User: The target is a bacterial transcription factor of the ArsR/SmtB family, possibly a single domain of it.

Target sequence: MGLSSAGLAQIDFAEAAGSLAALGHPVRLQLLQAIYEGTSTVAELGKDERFGTSGQIYHHVHALVGAGWLESARRGHWRVPAQRVVPLLTLVLIGTH

Starting minibinder, 87 residues: SDVDRMSREELRRELARLFRAVQELAAEQAAERALDEGGSEAEAREAARRARLYSREEIREMVEGYMRNMSESLLRELIRLLRKSLQ

Predicted starting complex, target first:
């Protein structure tokens, strides 16, 4: 006997669409990887040819912030929120294998 | 590396350690946000407490799920990636 479905969760799968769709962009995943690996400012990211102009980088960052995959760390640095790290890495590993 | 040489039991233990460490980082970030928003030290401690979503037993159960559902090579890669987050 397990918990009732009402006791476990009432989840509308469609509610995940925005968050997951934000990740379905190769450049955004590469940008997330760079940030995850320690490149945390737009100026640093702008040195990488993959990411385009500063304006394009801010567009990607804004989309990822709105979807909950990035947040502002102190003093103009970006980071993946710790609560999202294991989910993000799990999604990437599933998607690459 | 030492991850390449871990036994299955060592992988389980390390993954559990890393999941707990990431949860502690989440608690630290929650406290930071509370203080940045003008909260007291007490409010920051409460935010940190709320951010610790999972008991040690729940984390162990989550890790067992990963052990069942990912190959050893994927488990090793997850460990390497998590270690990077926490260095």
């Amino acid at each position: 006997m397990g918990l009732s479905s009402a006791g476990l969760a009432q989840i509308d799968f469609a509610e995940a669409a925005g968050s997951l769709a934000a990740l379905g962009h190769p450049v955004r995943l590469q940008l997330l990887q760079a940030i995850y690996e320690g490149t945390s400012t737009v100026a640093e990211l702008g040195k990488d040819e993959r990411f385009g102009t500063s304006g394009q980088i801010y567009h990607h960052v804004h989309a990822l912030v709105g979807a909950g995959w990035l947040e502002s760390a102190r003093r103009g640095h970006w980071r993946v929120p710790a609560q999202r790290v294991v989910p993000l890495l799990t999604l990437v590993l599933i998607g690459t294998h | 590396s030492d991850v390449d040489r871990m036994s299955r039991e060592e992988l389980r233990r390390e993954l559990a350690r890393l999941f707990r460490a990431v949860q502690e980082l989440a608690a630290e970030q929650a406290a930071e946000r509370a203080l940045d928003e003008g909260g007291s030290e007490a409010e920051a401690r409460e935010a940190a407490r709320r951010a610790r979503l999972y008991s040690r037993e729940e984390i162990r159960e989550m890790v067992e799920g990963y052990m069942r559902n990912m190959s050893e090579s994927l488990l090793r890669e997850l460990i390497r990636l998590l270690r990077k987050s926490l260095q």

What is the site like?

Expert: It is mostly helical. The target's Ala82, Val86, Leu89, Leu93 and Ile94 form a nonpolar surface around Thr90, bordered by Tyr36, Glu37, Gln83 and His97, with Glu71 and Arg79 on strands. The binder meets it mainly through helices 1 and 4, plus Tyr66 on helix 3. All structures and binding effects here are computed with a model rather than measured. Each design is made from, and compared with, the best so far, called the incumbent.

User: What does Leu81→Phe do in the binder?

Expert: It is expected to hurt. Both side chains on helix 4 lie against the target's Leu89 and Leu93, and the backbone hydrogen bond to target Tyr36 persists, so the contacts don't explain the loss. Leucine stays.

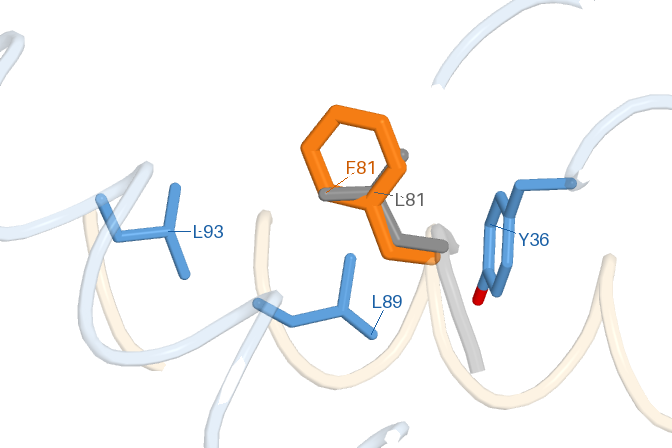
Leu81→Phe beside target Tyr36, Leu89 and Leu93, with the old side chain gray, the new one orange and target residues blue. The close-ups each come from a single predicted structure, whose polar contacts are dashed; some don't hold up in repeat predictions, and the text doesn't count them.

User: And Leu74→Ile?

Expert: This design is a better predicted binder and becomes the incumbent. Leucine, on helix 4, touches target His97, while isoleucine reaches target Leu93 too. Binder Met70 also gains contact with target Ile94. Branching nearer the backbone may fit this nonpolar patch more snugly.

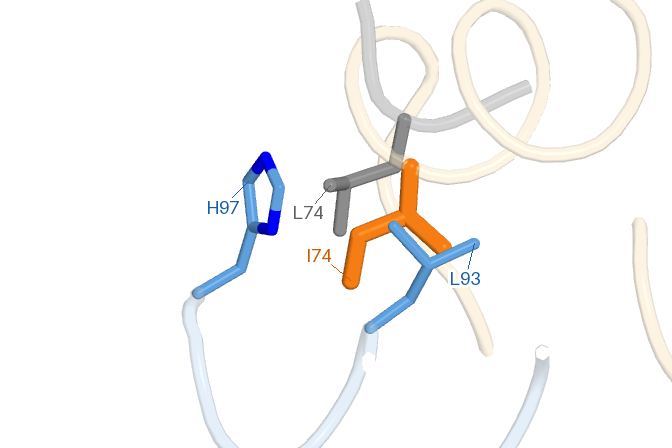
Leu74→Ile with target Leu93 and His97.

User: What about Glu77→Arg?

Expert: It is less likely to bind, by the model. Arginine keeps this helix 4 position's contact with target Leu93 and adds a hydrogen bond to target His97, but binder Val22 loses touch with target Ala82. The local gain may come at a cost elsewhere, and Glu77 remains.

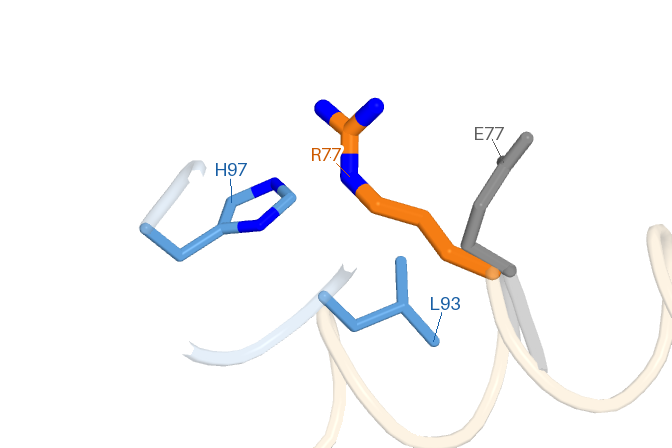
Glu77→Arg with target Leu93 and His97.

User: How do Ala51→Gly, Tyr66→Met and Ile74→Leu fare together?

Expert: They make a far poorer predicted binder, which cannot be placed reliably on the target. In the incumbent, Ala51 on helix 2 grazes target Gln83, Tyr66 hydrogen-bonds to target Thr90, and Ile74 meets target Leu93 and His97. Glycine can loosen a helix, methionine lacks the hydroxyl, and leucine reverses the earlier gain, but their effects can't be separated.

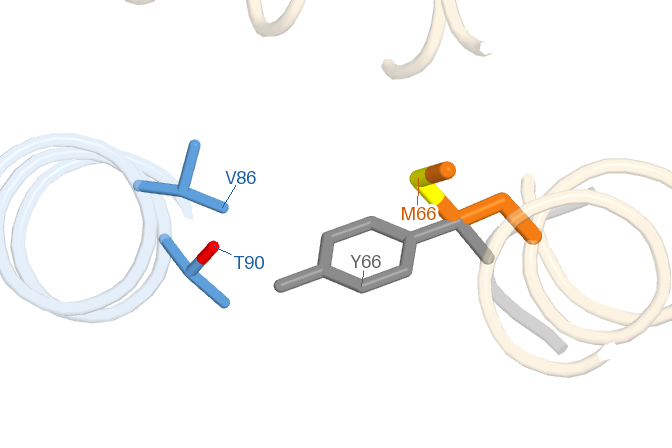
Tyr66→Met laid onto the earlier design's pose, with target Val86 and Thr90.

User: What happens with Glu32→Leu?

Expert: That is expected to hurt badly. Glu32, on helix 1, forms a salt bridge with target Arg79. Leucine has no charge to pair with the arginine, which may be why no dependable binding arrangement emerges.

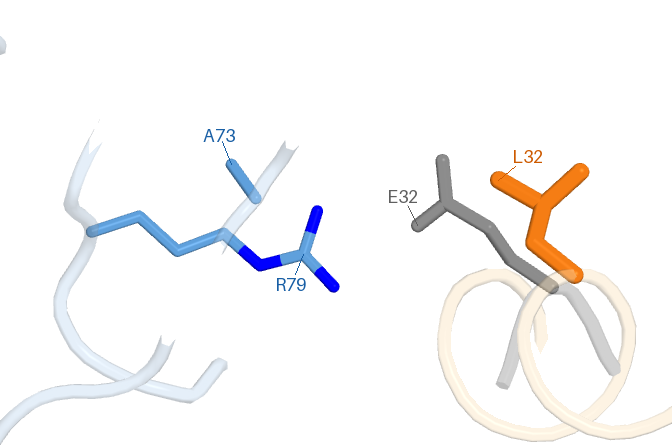
Glu32→Leu laid onto the earlier design's pose, with target Ala73 and Arg79.

User: And Glu32→Tyr?

Expert: The design is expected to be a much weaker binder. Tyrosine gives up the bridge to target Arg79 and finds no lasting partner, while binder Val22 and Gln29 lose their packing against target Ala82. A neutral hydroxyl seems a poor stand-in for a carboxylate.

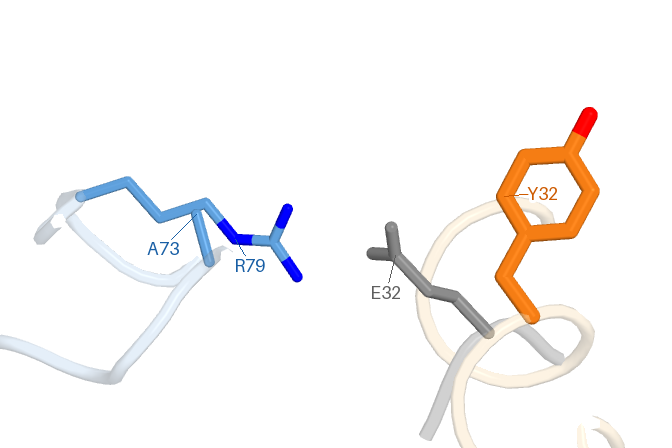
Glu32→Tyr with target Ala73 and Arg79.

User: What does Leu78→Val do?

Expert: It makes binding far less likely, by the model. Leu78, on helix 4, nestles against the target's Leu89 and Leu93, whereas the valine design has no convincing placement. Valine is also nonpolar but probably too short to span them.

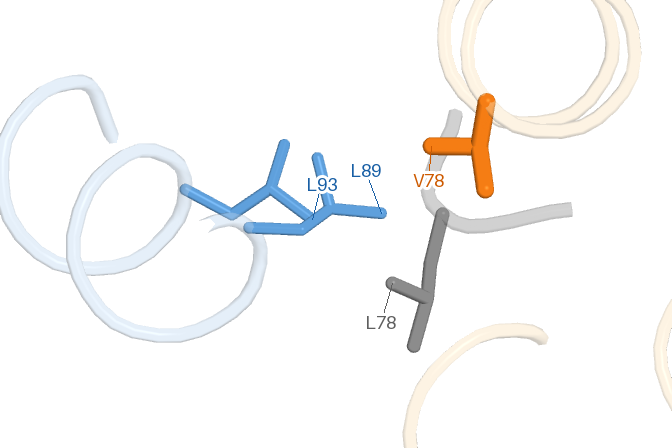
Leu78→Val with target Leu89 and Leu93.

User: How about Asn69→Ile, Leu78→Ile and Leu81→Ile?

Expert: The result is a much poorer predicted binder, with an uncertain position on the target. Asn69, on helix 3, has no persistent contact to lose, but both leucines rest on target Leu89 and Leu93. Isoleucine's different branching may spoil that fit, though no single substitution can be blamed.

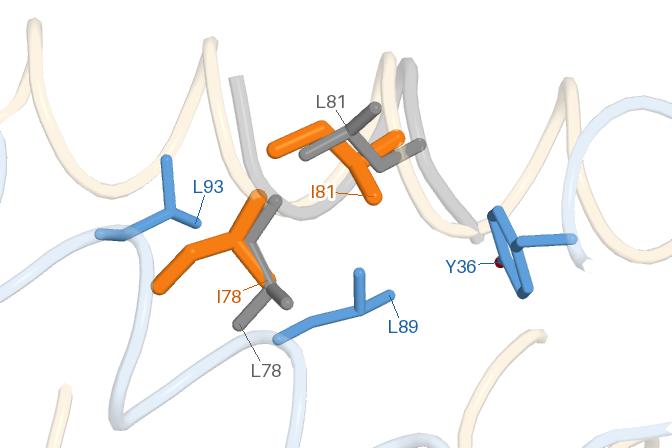
Leu78→Ile and Leu81→Ile laid onto the earlier design's pose, with target Tyr36, Leu89 and Leu93.

User: What about Tyr66→Phe?

Expert: It is expected to hurt greatly. Removing the hydroxyl removes the hydrogen bond to target Thr90, and the ring only brushes that residue and target Val86. Binder Val22 and Ala26 also lose target Ala82, and binder Met70 loses target Ile94. The hydroxyl may help seat the whole binder.

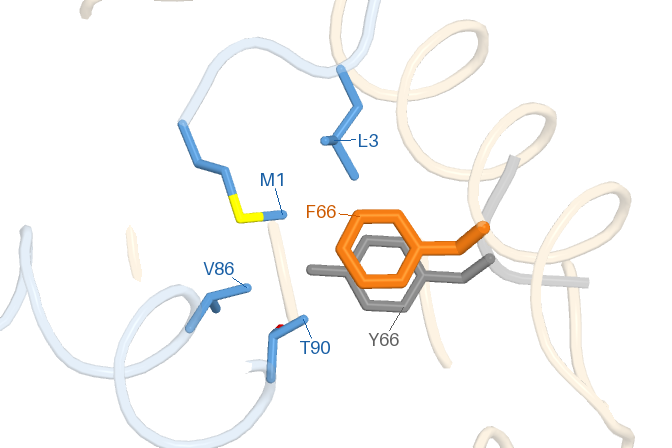
Tyr66→Phe with target Met1, Leu3, Val86 and Thr90.

User: And Leu25→Asp?

Expert: By the model, this design is far less likely to bind. Leu25, on helix 1, covers target Ala82, and with aspartate no reliable complex is predicted. A short, charged side chain is probably costly against alanine's methyl group.

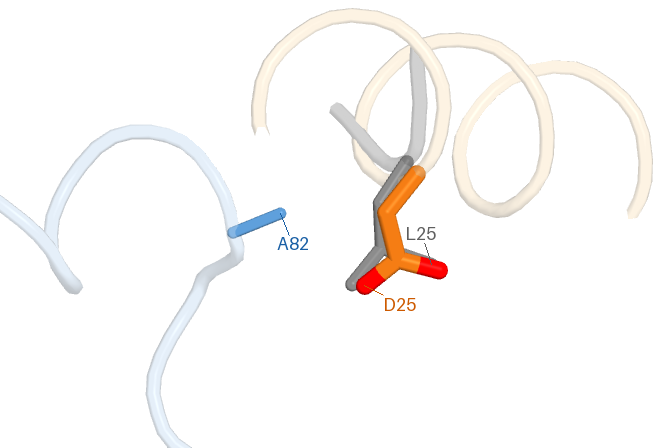
Leu25→Asp with target Ala82.

User: What comes of Glu32→Arg?

Expert: A far poorer predicted binder. The salt bridge to target Arg79 disappears and the new arginine holds no stable contact, plausibly because like charges repel. Binder Val22 shifts from target Ala82 to Val86, and binder Ala26 and Gln29 no longer press against that alanine. The incumbent still carries only Leu74→Ile.

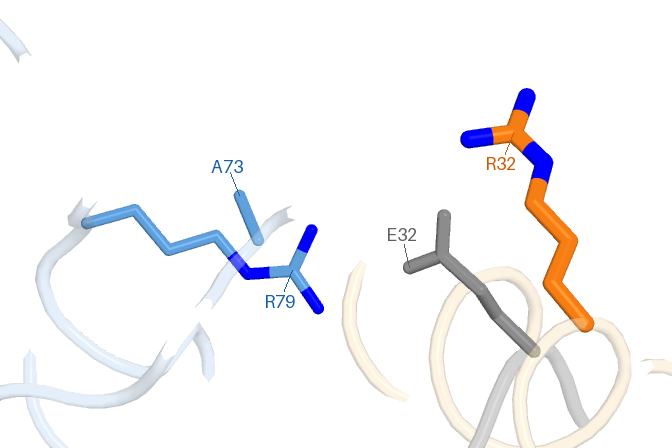
Glu32→Arg with target Ala73 and Arg79.

User: How does Val22→Asn fare?

Expert: It is expected to help, and it joins the incumbent. Valine, on helix 1, makes a nonpolar contact with target Ala82, whereas asparagine hydrogen-bonds to that residue's backbone. Even a nonpolar residue has polar backbone groups, and pairing with one may hold the helix more precisely.

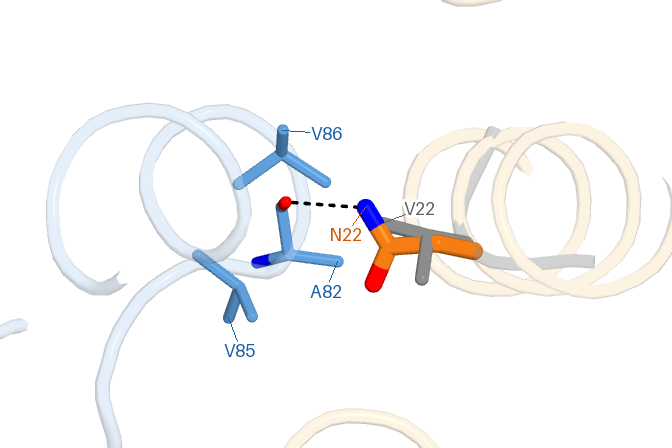
Val22→Asn with target Ala82, Val85 and Val86.

User: What about Arg33→Lys, Glu64→Asp and Ser85→Thr?

Expert: This design is expected to be a stronger binder, so all three carry forward. On helix 1, Lys33 keeps the salt bridge to target Glu71 without arginine's close approach to the like-charged target Arg79. Position 64, on helix 3, makes no sustained contact either way. Thr85, on helix 4, touches and hydrogen-bonds to target Tyr36, as serine does. Reduced repulsion is a plausible reason, but no substitution is isolated.

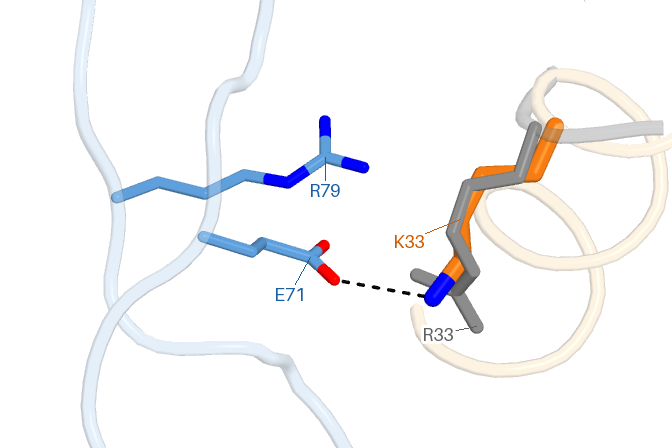
Arg33→Lys with target Glu71 and Arg79.

User: What does Glu32→Arg do in this incumbent?

Expert: It gives a poorer predicted binder. Arginine again forfeits the bridge to target Arg79 without gaining a partner, and binder Lys33 loses its bridge to target Glu71. Glutamate stays.

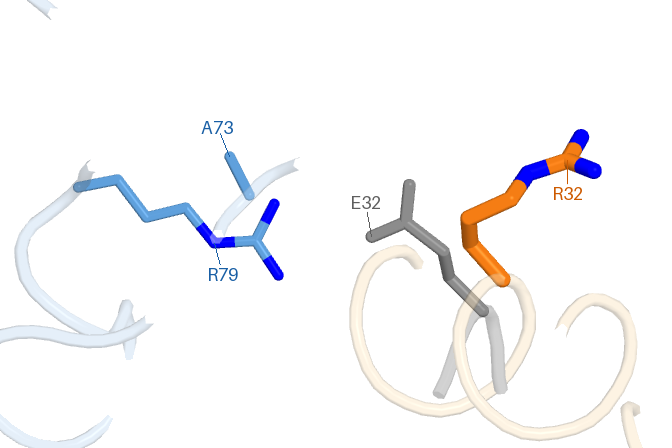
Glu32→Arg with target Ala73 and Arg79.

User: And Leu78→Ala?

Expert: Binding becomes much less likely, by the model. Leucine's fit against target Leu89 and Leu93 gives way to a complex too uncertain to interpret. Like valine, alanine probably leaves that space underfilled.

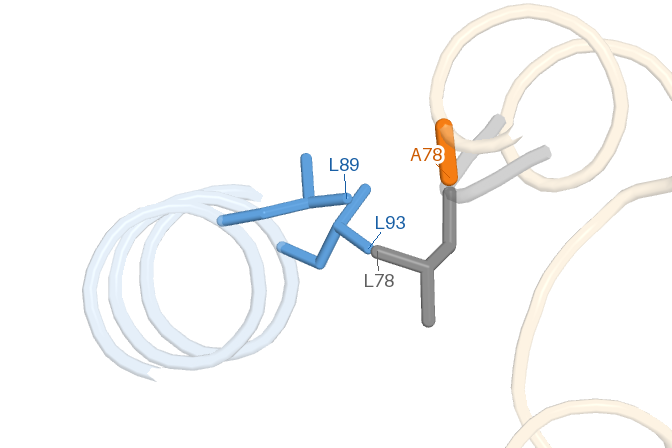
Leu78→Ala with target Leu89 and Leu93.

User: How do Gln29→Glu, Glu77→Tyr and Leu78→Met fare?

Expert: Together they are expected to hurt severely. On helix 1, Glu29 retains glutamine's contacts with target Arg79 and Ala82 and adds a salt bridge to the arginine, but sits near the negative target Glu71. Tyr77 adds target His97 to its position's contacts, and Met78 adds target Thr90. These mostly added contacts don't explain so large a drop, and none of the substitutions is kept.

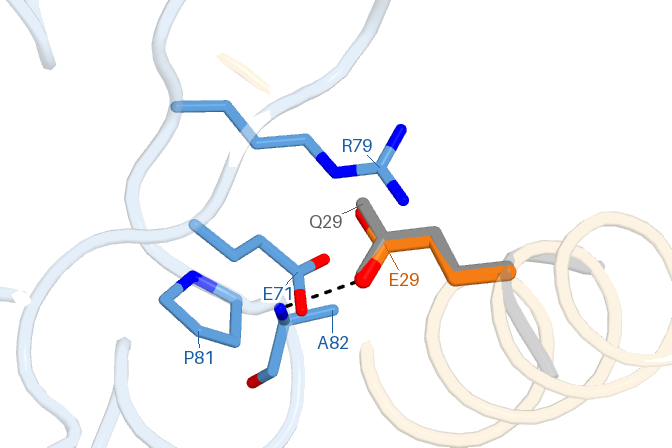
Gln29→Glu with target Glu71, Arg79, Pro81 and Ala82.

User: What about Leu53→Lys, Met70→Leu and Leu75→Ile?

Expert: Predicted binding is about the same, so the incumbent stands. Loop position 53 skims target Gln83 either way, and position 75 on helix 4 has no regular target partner. Leu70, in a loop, touches target Ile94 more lightly than methionine, and binder Ala51 loses a backbone hydrogen bond to target Gln83. Those losses appear tolerable in this combination.

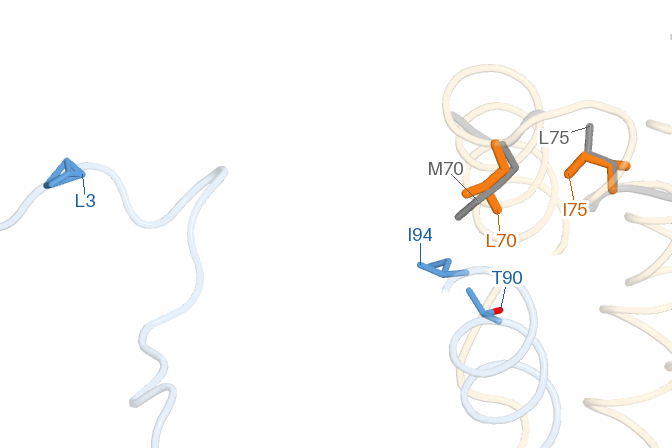
Met70→Leu and Leu75→Ile with target Leu3, Thr90 and Ile94.

User: And Tyr66→Phe, Leu82→Glu and Lys84→Tyr?

Expert: That design is expected to be a far weaker binder, and it has no trustworthy placement. It removes the hydroxyl that bonds to target Thr90 and, on helix 4, both a leucine lying against target Leu89 and the charge paired with target Glu37. Tyr66→Phe alone is very damaging in an earlier incumbent, so it could suffice, and the others' share is unknown.

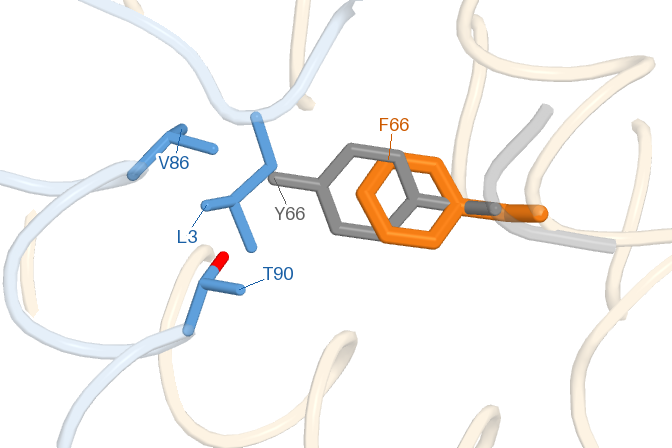
Tyr66→Phe laid onto the earlier design's pose, with target Leu3, Val86 and Thr90.

User: What does Gln29→Glu do alone?

Expert: It leaves the design about as likely to bind, by the model, and Gln29 stays. The hydrogen bond to target Ala82's backbone survives, and the new salt bridge to target Arg79 may be offset by repulsion from target Glu71. This suggests that the earlier large drop involves binder Tyr77, Met78 or their combination with Glu29.

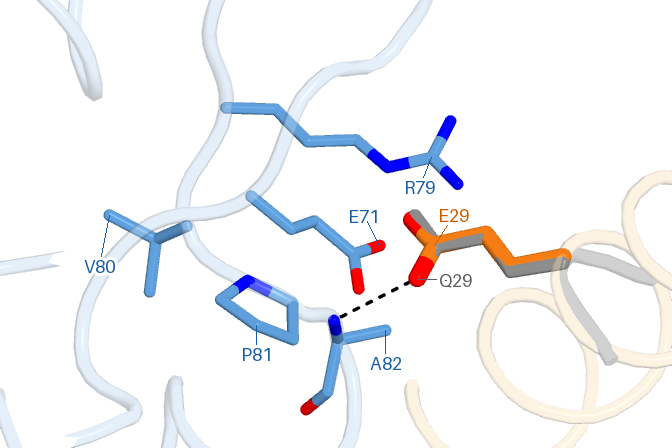
Gln29→Glu with target Glu71, Arg79, Val80, Pro81 and Ala82.

User: Which design is best overall?

Expert: The one carrying Val22→Asn, Arg33→Lys, Glu64→Asp, Leu74→Ile and Ser85→Thr. It is a far better predicted binder than the start, with a confidently modelled interface.

Final sequence: SDVDRMSREELRRELARLFRANQELAAEQAAEKALDEGGSEAEAREAARRARLYSREEIREMVDGYMRNMSESILRELIRLLRKTLQ

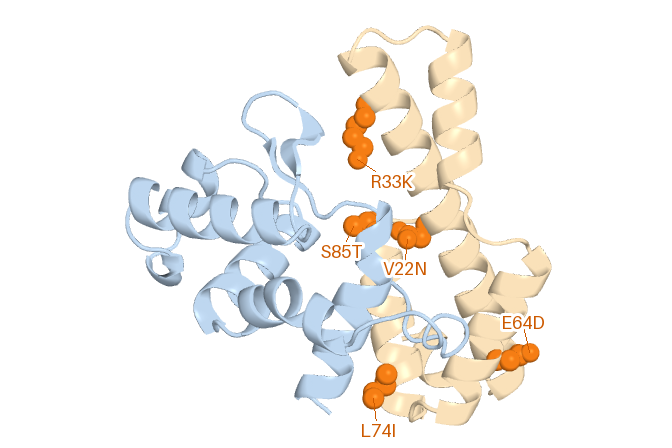
The final complex, with the target pale blue, the binder pale orange and side chains that differ from the start as orange spheres.

User: What does this target want from a binder?

Expert: The predictions favor a closely fitted aliphatic face on helix 4 against the target's Leu89 and Leu93, with isoleucine at binder position 74 and leucine at 78 and 81. On helix 1, they favor nonpolar Leu25 over target Ala82.

They also favor specific polar partners: binder Tyr66 with its hydroxyl on target Thr90, binder Glu32 opposite target Arg79, and binder Asn22 at the backbone of target Ala82. Binder Lys33 facing target Glu71 and binder Thr85 facing target Tyr36 are supported only as part of a group.

They argue against shortening binder Leu78, putting phenylalanine at 66 or 81, aspartate at 25 or arginine at 77, and neutralizing or reversing the charge at 32. Extra contacts alone do not make a better predicted binder here, where side-chain shape and well-matched polar partners appear to matter more.